Designing a minibinder against a eukaryotic peptidylprolyl isomerase

Target peptidylprolyl isomerase: MDQDNEATEVKPEENVAESPAKAEAADASAKTPADAKAKAEPEKPKYTKRIMKKGDKQNFPLKKQAIKCNYTGRLSDGTQFDSSYNEKKKQHNPLQFKVGIGKVIKGWDEALLTMSVGEKAEITIEPEWAYGKKGMSPKIPPNATLIFEVELVGILG

Starting binder: NEYEEYAELNLSPEERRELFRFLREYKERVGEDLEDGSMMFFISQFRKYVDGEISEEEFREFISFLQ

This is the structural model for those sequences.
């Protein structure tokens, strides 16, 4: 359980505001900083990640790779809406999918690309990067923040 | 390719045929394909059904709420 390391490293500073998308404005807008509204803001991540268990820090998935994940998802009130844990077999049945191409909610795609094999993390996802204003009836209401414990079990190719 | 996606779920050929049958039933009822973001939930519940955690009736009730 390595929550101390990842909780301090992942969320507070993971801000792509300084990305190349605003680099062209660095010369002109810097001369009169009072006009901050005149510049486009980079998209801010709509999730946070807190590492619970460190991975190998070597094997990170790439977009379009198939991966296996264990997970348990909860609403902000603690209600579990889904899990890969099979109660009859007393073990997880990992979810397989190609990451980074929209096969899962955006918060998952973004977070899993930052995880190494064996890493387990708590991922808190704002509605915009989950199921939004629509939700997912009947288990996920509109505008729900989702809290997942996700473990990257492996990368298949 | 949607067929490759399903093959990666480690479903038997019979389970894949059953998954496709349910997806067709959904499309016939709703008039459109299930959205990719919702596919994760659909497959999760389908997996519970084939593993015996929920009955076919429970699975059909779940998919009846999808709109």
């Amino acid at each position: 359980m390595d929550q101390d390391n990842e909780a301090t490293e992942v969320k507070p500073e993971e801000n792509v505001a300084e990305s190349p998308a605003k680099a062209e404005a660095a010369d002109a807008s810097a001369k009169t900083p009072a006009d901050a509204k005149a510049k486009a803001e980079p998209e801010k991540p709509k999730y946070t990640k807190r590492i619970m268990k460190k991975g190998d820090k070597q094997n990170f998935p790439l977009k379009k790779q198939a991966i296996k994940c264990n997970y348990t998802g909860r609403l902000s009130d603690g209600t579990q809406f889904d899990s890969s844990y099979n109660e009859k077999k007393k073990q997880h049945n990992p979810l397989q999918f190609k990451v980074g191409i929209g096969k899962v909610i955006k918060g998952w795609d973004e977070a899993l690309l930052t995880m190494s094999v064996g890493e387990k993390a708590e991922i808190t996802i704002e509605p915009e990067w989950a199921y939004g204003k629509k939700g997912m009836s009947p288990k996920i209401p509109p505008n729900a923040t989702l809290i997942f414990e996700v473990e990257l079990v492996g990368i298949l190719g | 390719n949607e067929y490759e996606e399903y093959a990666e779920l480690n479903l038997s050929p019979e389970e894949r045929r059953e998954l496709f049958r349910f997806l067709r039933e959904y499309k016939e009822r709703v008039g459109e394909d299930l959205e990719d973001g919702s596919m994760m939930f659909f497959i999760s519940q389908f997996r519970k059904y084939v593993d015996g955690e929920i009955s076919e009736e429970e699975f059909r009730e779940f998919i009846s709420f999808l709109q």

All structures and outcomes here are computed predictions, not measurements, and real binding may differ.

Problem 1. The starting binder is the first template. In its first helix, E8 grazes target Q96 and L9 rests against it; in its fourth, F65 lies on target S137 and P138. Do the swaps E8A, L9I and F65L together reduce binding?

Solution. No, predicted binding holds, and the template stays. I9 still meets Q96, L65 keeps only P138, and A8 has no steady contact. Binder K48 loses its salt bridge to target D82, which suggests that this pairing is dispensable.

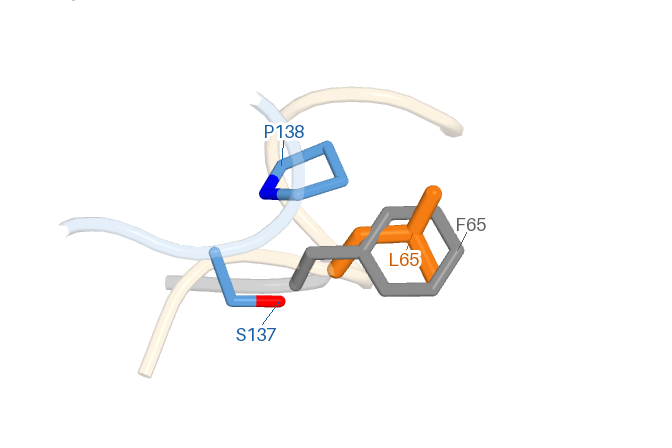
F65L beside target S137 and P138, with the old side chain gray, the new one orange and target residues blue. Dashes in these pictures mark polar contacts in a single prediction; the text goes by what most predictions agree on, which may be fewer bonds.

Problem 2. M40, in the binder's third helix, nestles against target L95, V104 and W108. Loop residue E53 touches target N86 and hydrogen-bonds to the E87 backbone, while binder L66 meets target M136. Are M40Y, E53Y and L66P together likely to hurt the interaction?

Solution. Yes, they are predicted to hurt it, and none is kept. The mutant cannot be placed reliably on the target. Tyrosine may fit poorly where flexible methionine sat, or proline may distort the binder's tail, but these effects are not separated.

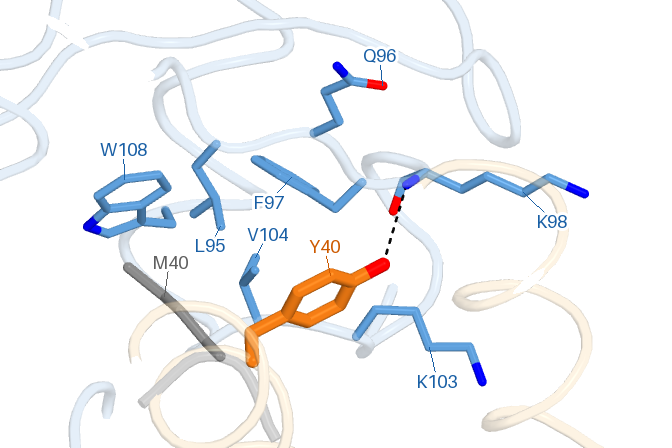
M40Y among target L95, F97, V104 and W108.

Problem 3. D36, in the binder's third helix, forms a salt bridge with target K103. Does D36E strengthen the binder's hold?

Solution. No, modelled binding stays roughly where it was, so D36 remains. The longer glutamate keeps the bridge, so either acid seems to serve. A new salt bridge from binder E35 to target K134 brings no evident gain.

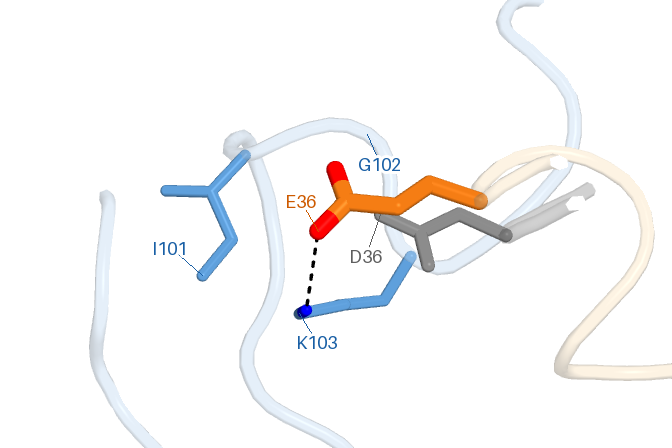
D36E near target I101, G102 and K103.

Problem 4. Binder loop residue E32 has no steady target contact. In the third helix, S38 brushes target Y131 and M136, and F41 lies against target D82, M136, K139 and I140. Would a mutant with E32K, S38F and F41L bind less well than the template?

Solution. No, it is predicted to bind better, and it becomes the template. F38 now packs against Y131 and M136, L41 keeps all the old partners except I140, and K32 finds no steady partner. Binder E53 gains contact with target K88, while binder K48 loses its bridge to target D82. An aromatic ring plausibly covers the Y131 and M136 surface better than a small serine, though no single swap can be credited.

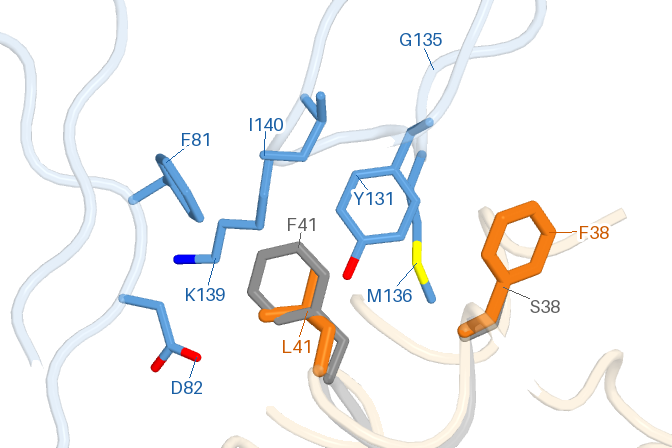
F41L and S38F with target D82, Y131, M136, K139 and I140.

Problem 5. E35, in the loop before the binder's third helix, has no lasting target contact in this template. Can I order E35N without worrying about losing binding?

Solution. No, binding is expected to drop, so E35 stays. N35 also lacks a partner. Binder G37 gains a backbone hydrogen bond to target Y131, and binder D51 a salt bridge to target K89, so the contacts do not explain the loss.

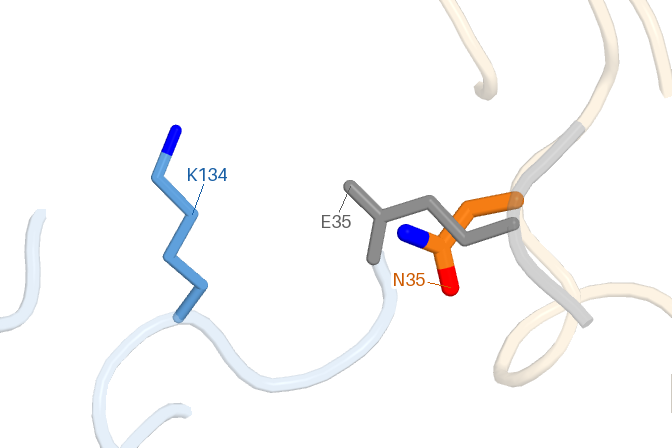
E35N near target K134.

Problem 6. E8, in the binder's first helix, now makes no steady contact with the target. Does E8N improve binding, or is it a liability?

Solution. Neither; it is neutral in the prediction and is not kept. N8 does not engage the target either. Contacts from binder Y6 to target K103 and binder E53 to target K88 disappear at no apparent cost.

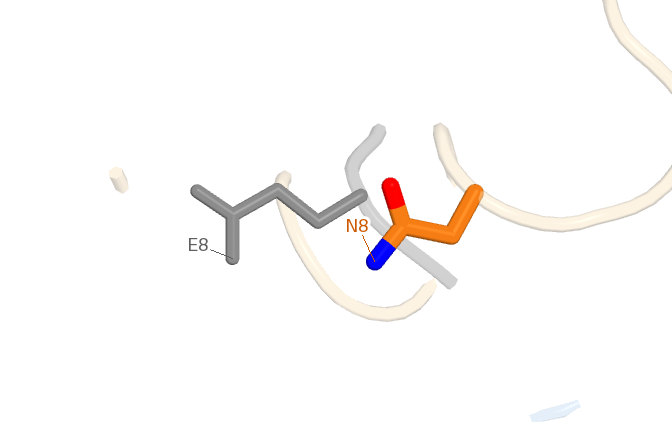
E8N, with no target residue close enough to draw.

Problem 7. Binder D36 only skims target G102 and K103, while binder F38 covers target Y131 and M136. Binder E53 touches target N86 and K88 and bonds to the E87 backbone. Do D36N, F38W and E53D together reduce binding?

Solution. Yes, they reduce predicted binding, and the template stands. No dependable bound arrangement emerges. Tryptophan may be too bulky, aspartate too short, or the charge at position 36 missed; the combination leaves the cause open.

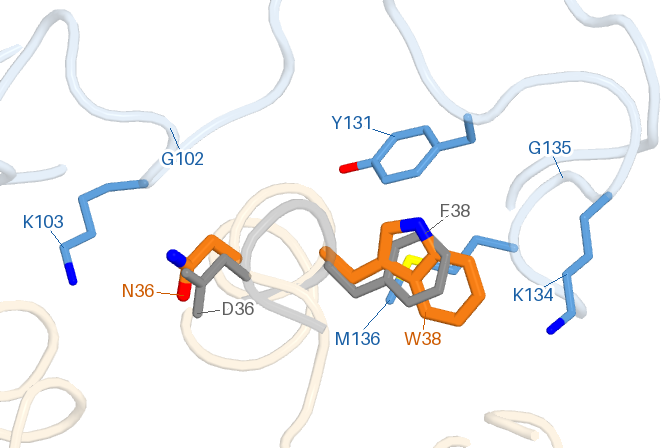
F38W and D36N with target G102, K103, Y131 and M136.

Problem 8. D51, at the end of the binder's third helix, hydrogen-bonds to target N86. Could you tell me whether D51N is likely to hurt the interaction?

Solution. No, the computed interaction stays about the same, and D51 is retained. N51 only brushes target N86, K88 and N93. The binder's G52 backbone gains a bond to target K88 and its F62 meets target M136, while its Y6 and E53 stop packing against target K103 and K88, respectively. These shifts may cancel out.

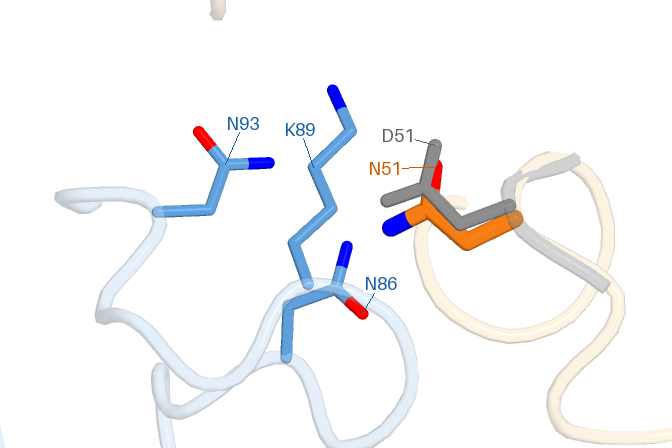
D51N beside target N86, K89 and N93.

Problem 9. Binder loop residue E35 still has no steady partner on the target. Does E35M strengthen the binder's hold?

Solution. No, predicted binding is about level, so the template is unchanged. M35 finds no partner either. Binder E8 gains contact with target Q96, and binder D51 a backbone bond to target K88. Binder L41 loses target K139, and binder R47 and E53 lose bonds to target N93 and E87. Since methionine is tolerated, lost charge alone is unlikely to explain the E35N result.

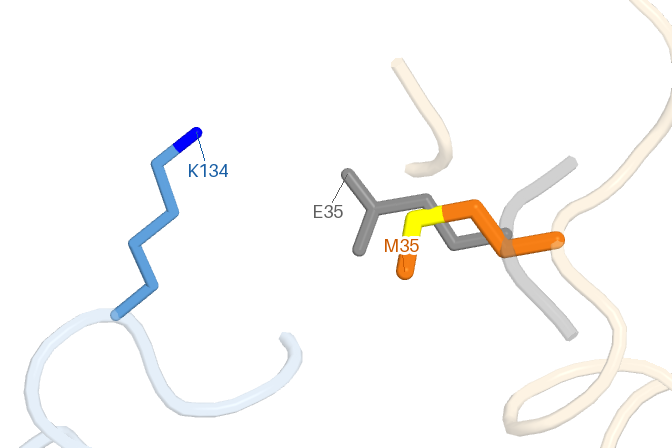
E35M near target K134.

Problem 10. L9, in the binder's first helix, leans on target Q96. Would the L9T mutant bind less well than the template?

Solution. Yes, it is predicted to bind less well, and L9 stays. The mutant's position on the target is uncertain. Isoleucine is tolerated in mutant 1 and branches near the backbone as threonine does, so threonine's smaller size and polarity are likelier causes than its branching.

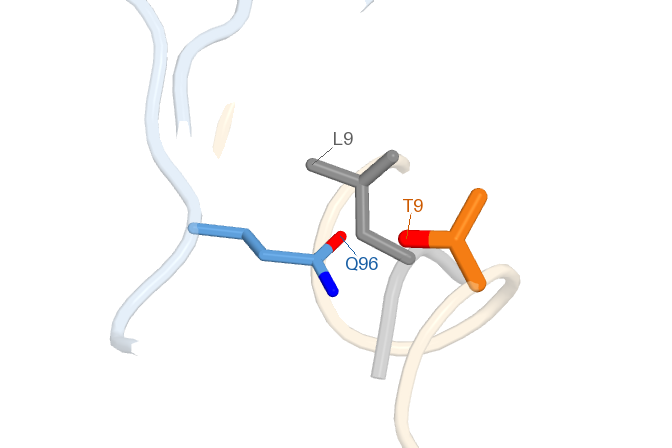
L9T, laid onto the earlier design's pose, beside target Q96.

Problem 11. K48, in the binder's third helix, hydrogen-bonds to the backbone of target S83. Can I order K48L without risking a loss of binding?

Solution. No, modelled binding drops, and the swap is discarded. The complex is too uncertain to show new contacts. Leucine's side chain cannot donate a hydrogen bond, so it probably suits this polar patch poorly.

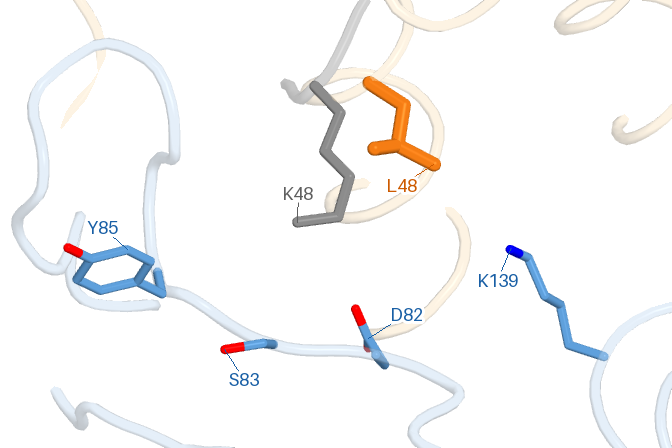
K48L with target D82, S83, Y85 and K139.

Problem 12. L19 sits in the binder's second helix and has no steady target contact. Does L19F improve binding, or is it a liability?

Solution. It improves predicted binding greatly, and this mutant becomes the template. F19 has no steady target contact either, and binder E53 stops packing against target K88, so the contacts do not account for the gain. The larger ring might brace the binder's helices in a favorable arrangement.

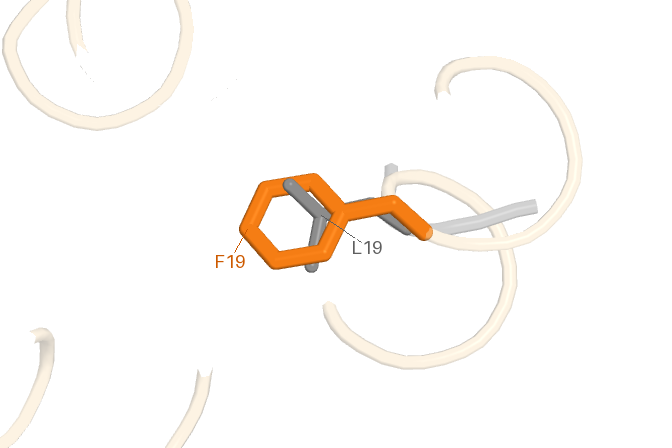
L19F, with no target residue near enough to show.

Problem 13. Binder loop residue E53 now lightly touches target Y85, N86, E87 and K88. Does E53Y reduce binding?

Solution. No, computed binding holds, and E53 is retained. Y53 rests on target E87, and binder K48 regains its salt bridge to target D82. This points toward M40Y or L66P as the trouble in mutant 2, although the template has since changed.

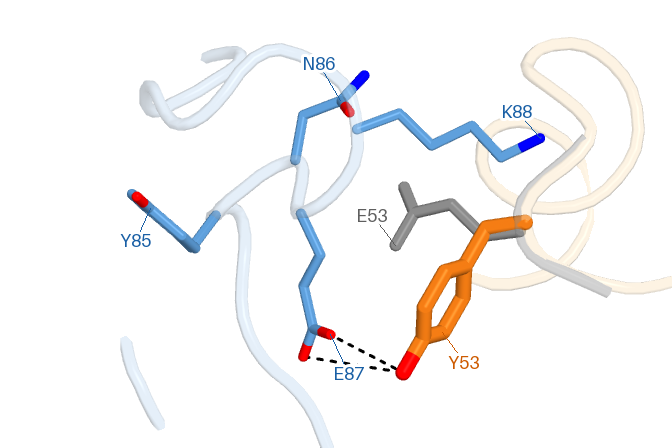
E53Y alongside target Y85, N86, E87 and K88.

Problem 14. Binder L9 packs against target Q96 and F97 and makes a backbone hydrogen bond to Q96. Binder E35 now forms a salt bridge with target K134, and binder E53 skims the target loop from Y85 to K88. Are L9D, E35N and E53D together likely to hurt the interaction?

Solution. Yes, they are predicted to hurt it badly, and none is kept. The mutant has no reliable bound position. Aspartate puts a charge where leucine met an aromatic ring, and N35 cannot form the salt bridge. Both may contribute, given the losses with L9T and E35N alone, but a role for E53D cannot be excluded.

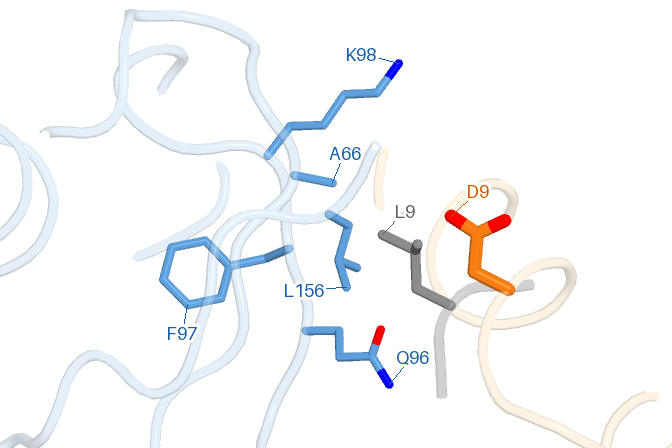
L9D, laid onto the earlier design's pose, near target A66, Q96, F97, K98 and L156.

Problem 15. R17, in the binder's second helix, makes no lasting contact with the target. Does R17E strengthen the binder's hold?

Solution. Yes, it strengthens predicted binding and joins the template. E17 has no steady target contact either, so no direct interaction explains this. The charge reversal might suit the binder's own fold or the lysine-rich target site.

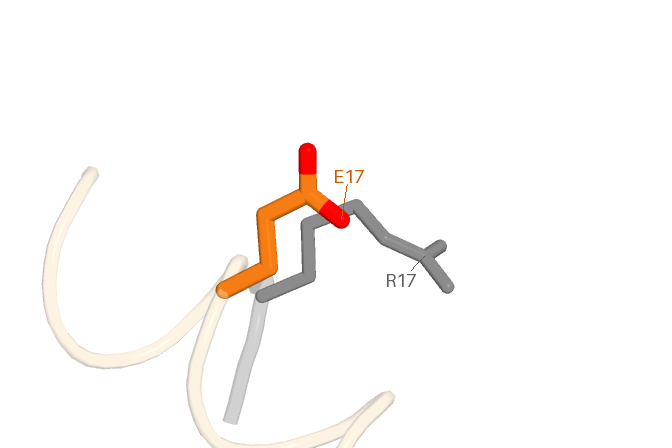
R17E, with no target residue within drawing range.

Problem 16. Binder K48 still hydrogen-bonds to the backbone of target S83. Would the K48R mutant bind less well than the template?

Solution. No, it is expected to bind about as well, and K48 stays. R48 keeps the S83 bond and adds one to the backbone of target Y85. Together with K48L, this suggests that a long, positive hydrogen-bond donor matters here and that either one will do.

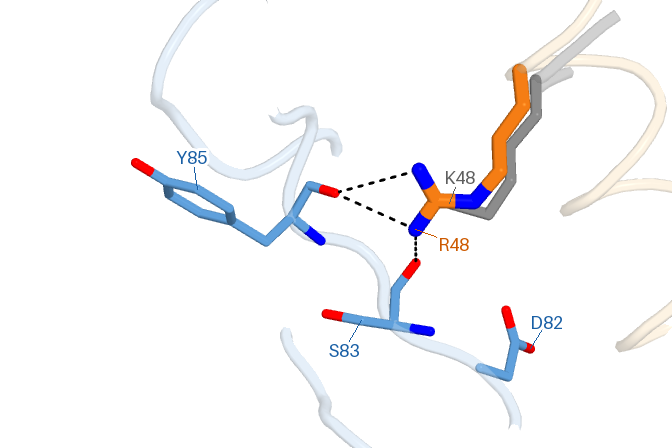
K48R beside target D82, S83 and Y85.

The best design overall is mutant 15, which carries R17E, L19F, E32K, S38F and F41L. It is predicted to bind far better than the starting binder, with a confidently modelled interface.

Final binder: NEYEEYAELNLSPEEREEFFRFLREYKERVGKDLEDGFMMLFISQFRKYVDGEISEEEFREFISFLQ

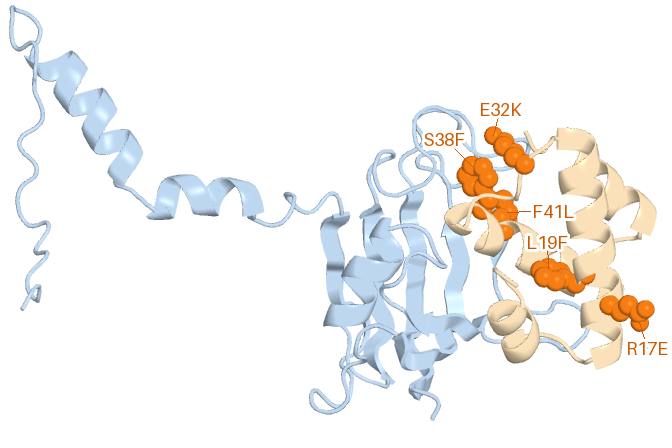
The final complex, with the target pale blue, the binder pale orange and side chains that differ from the start as orange spheres.

The predictions favor a binder whose third helix supplies both nonpolar packing and hydrogen bonds. Flexible M40 meets target V104 and W108, aromatic F38 covers target Y131 and M136, and L41 lies against target D82, M136 and K139. Further along, binder S44 bonds to target Y71 and D82, and binder R47 to target N93 and P94, though neither is tested by a swap. Binder position 48 favors lysine or arginine to reach the target's S83 backbone.

On the flanks, the models favor leucine or isoleucine at binder position 9, against target Q96, while binder F62 and F65 rest on target P138. Away from the interface, they favor phenylalanine at binder position 19 and glutamate at 17. Binder positions 8, 36, 51 and 53 each tolerate a single swap without gaining from it.

For predicted binding, avoid a small polar residue at binder position 9, leucine at 48 and asparagine at 35. L9D, M40Y, L66P, D36N, F38W and E53D deserve caution, though each appears only within an unfavorable combination.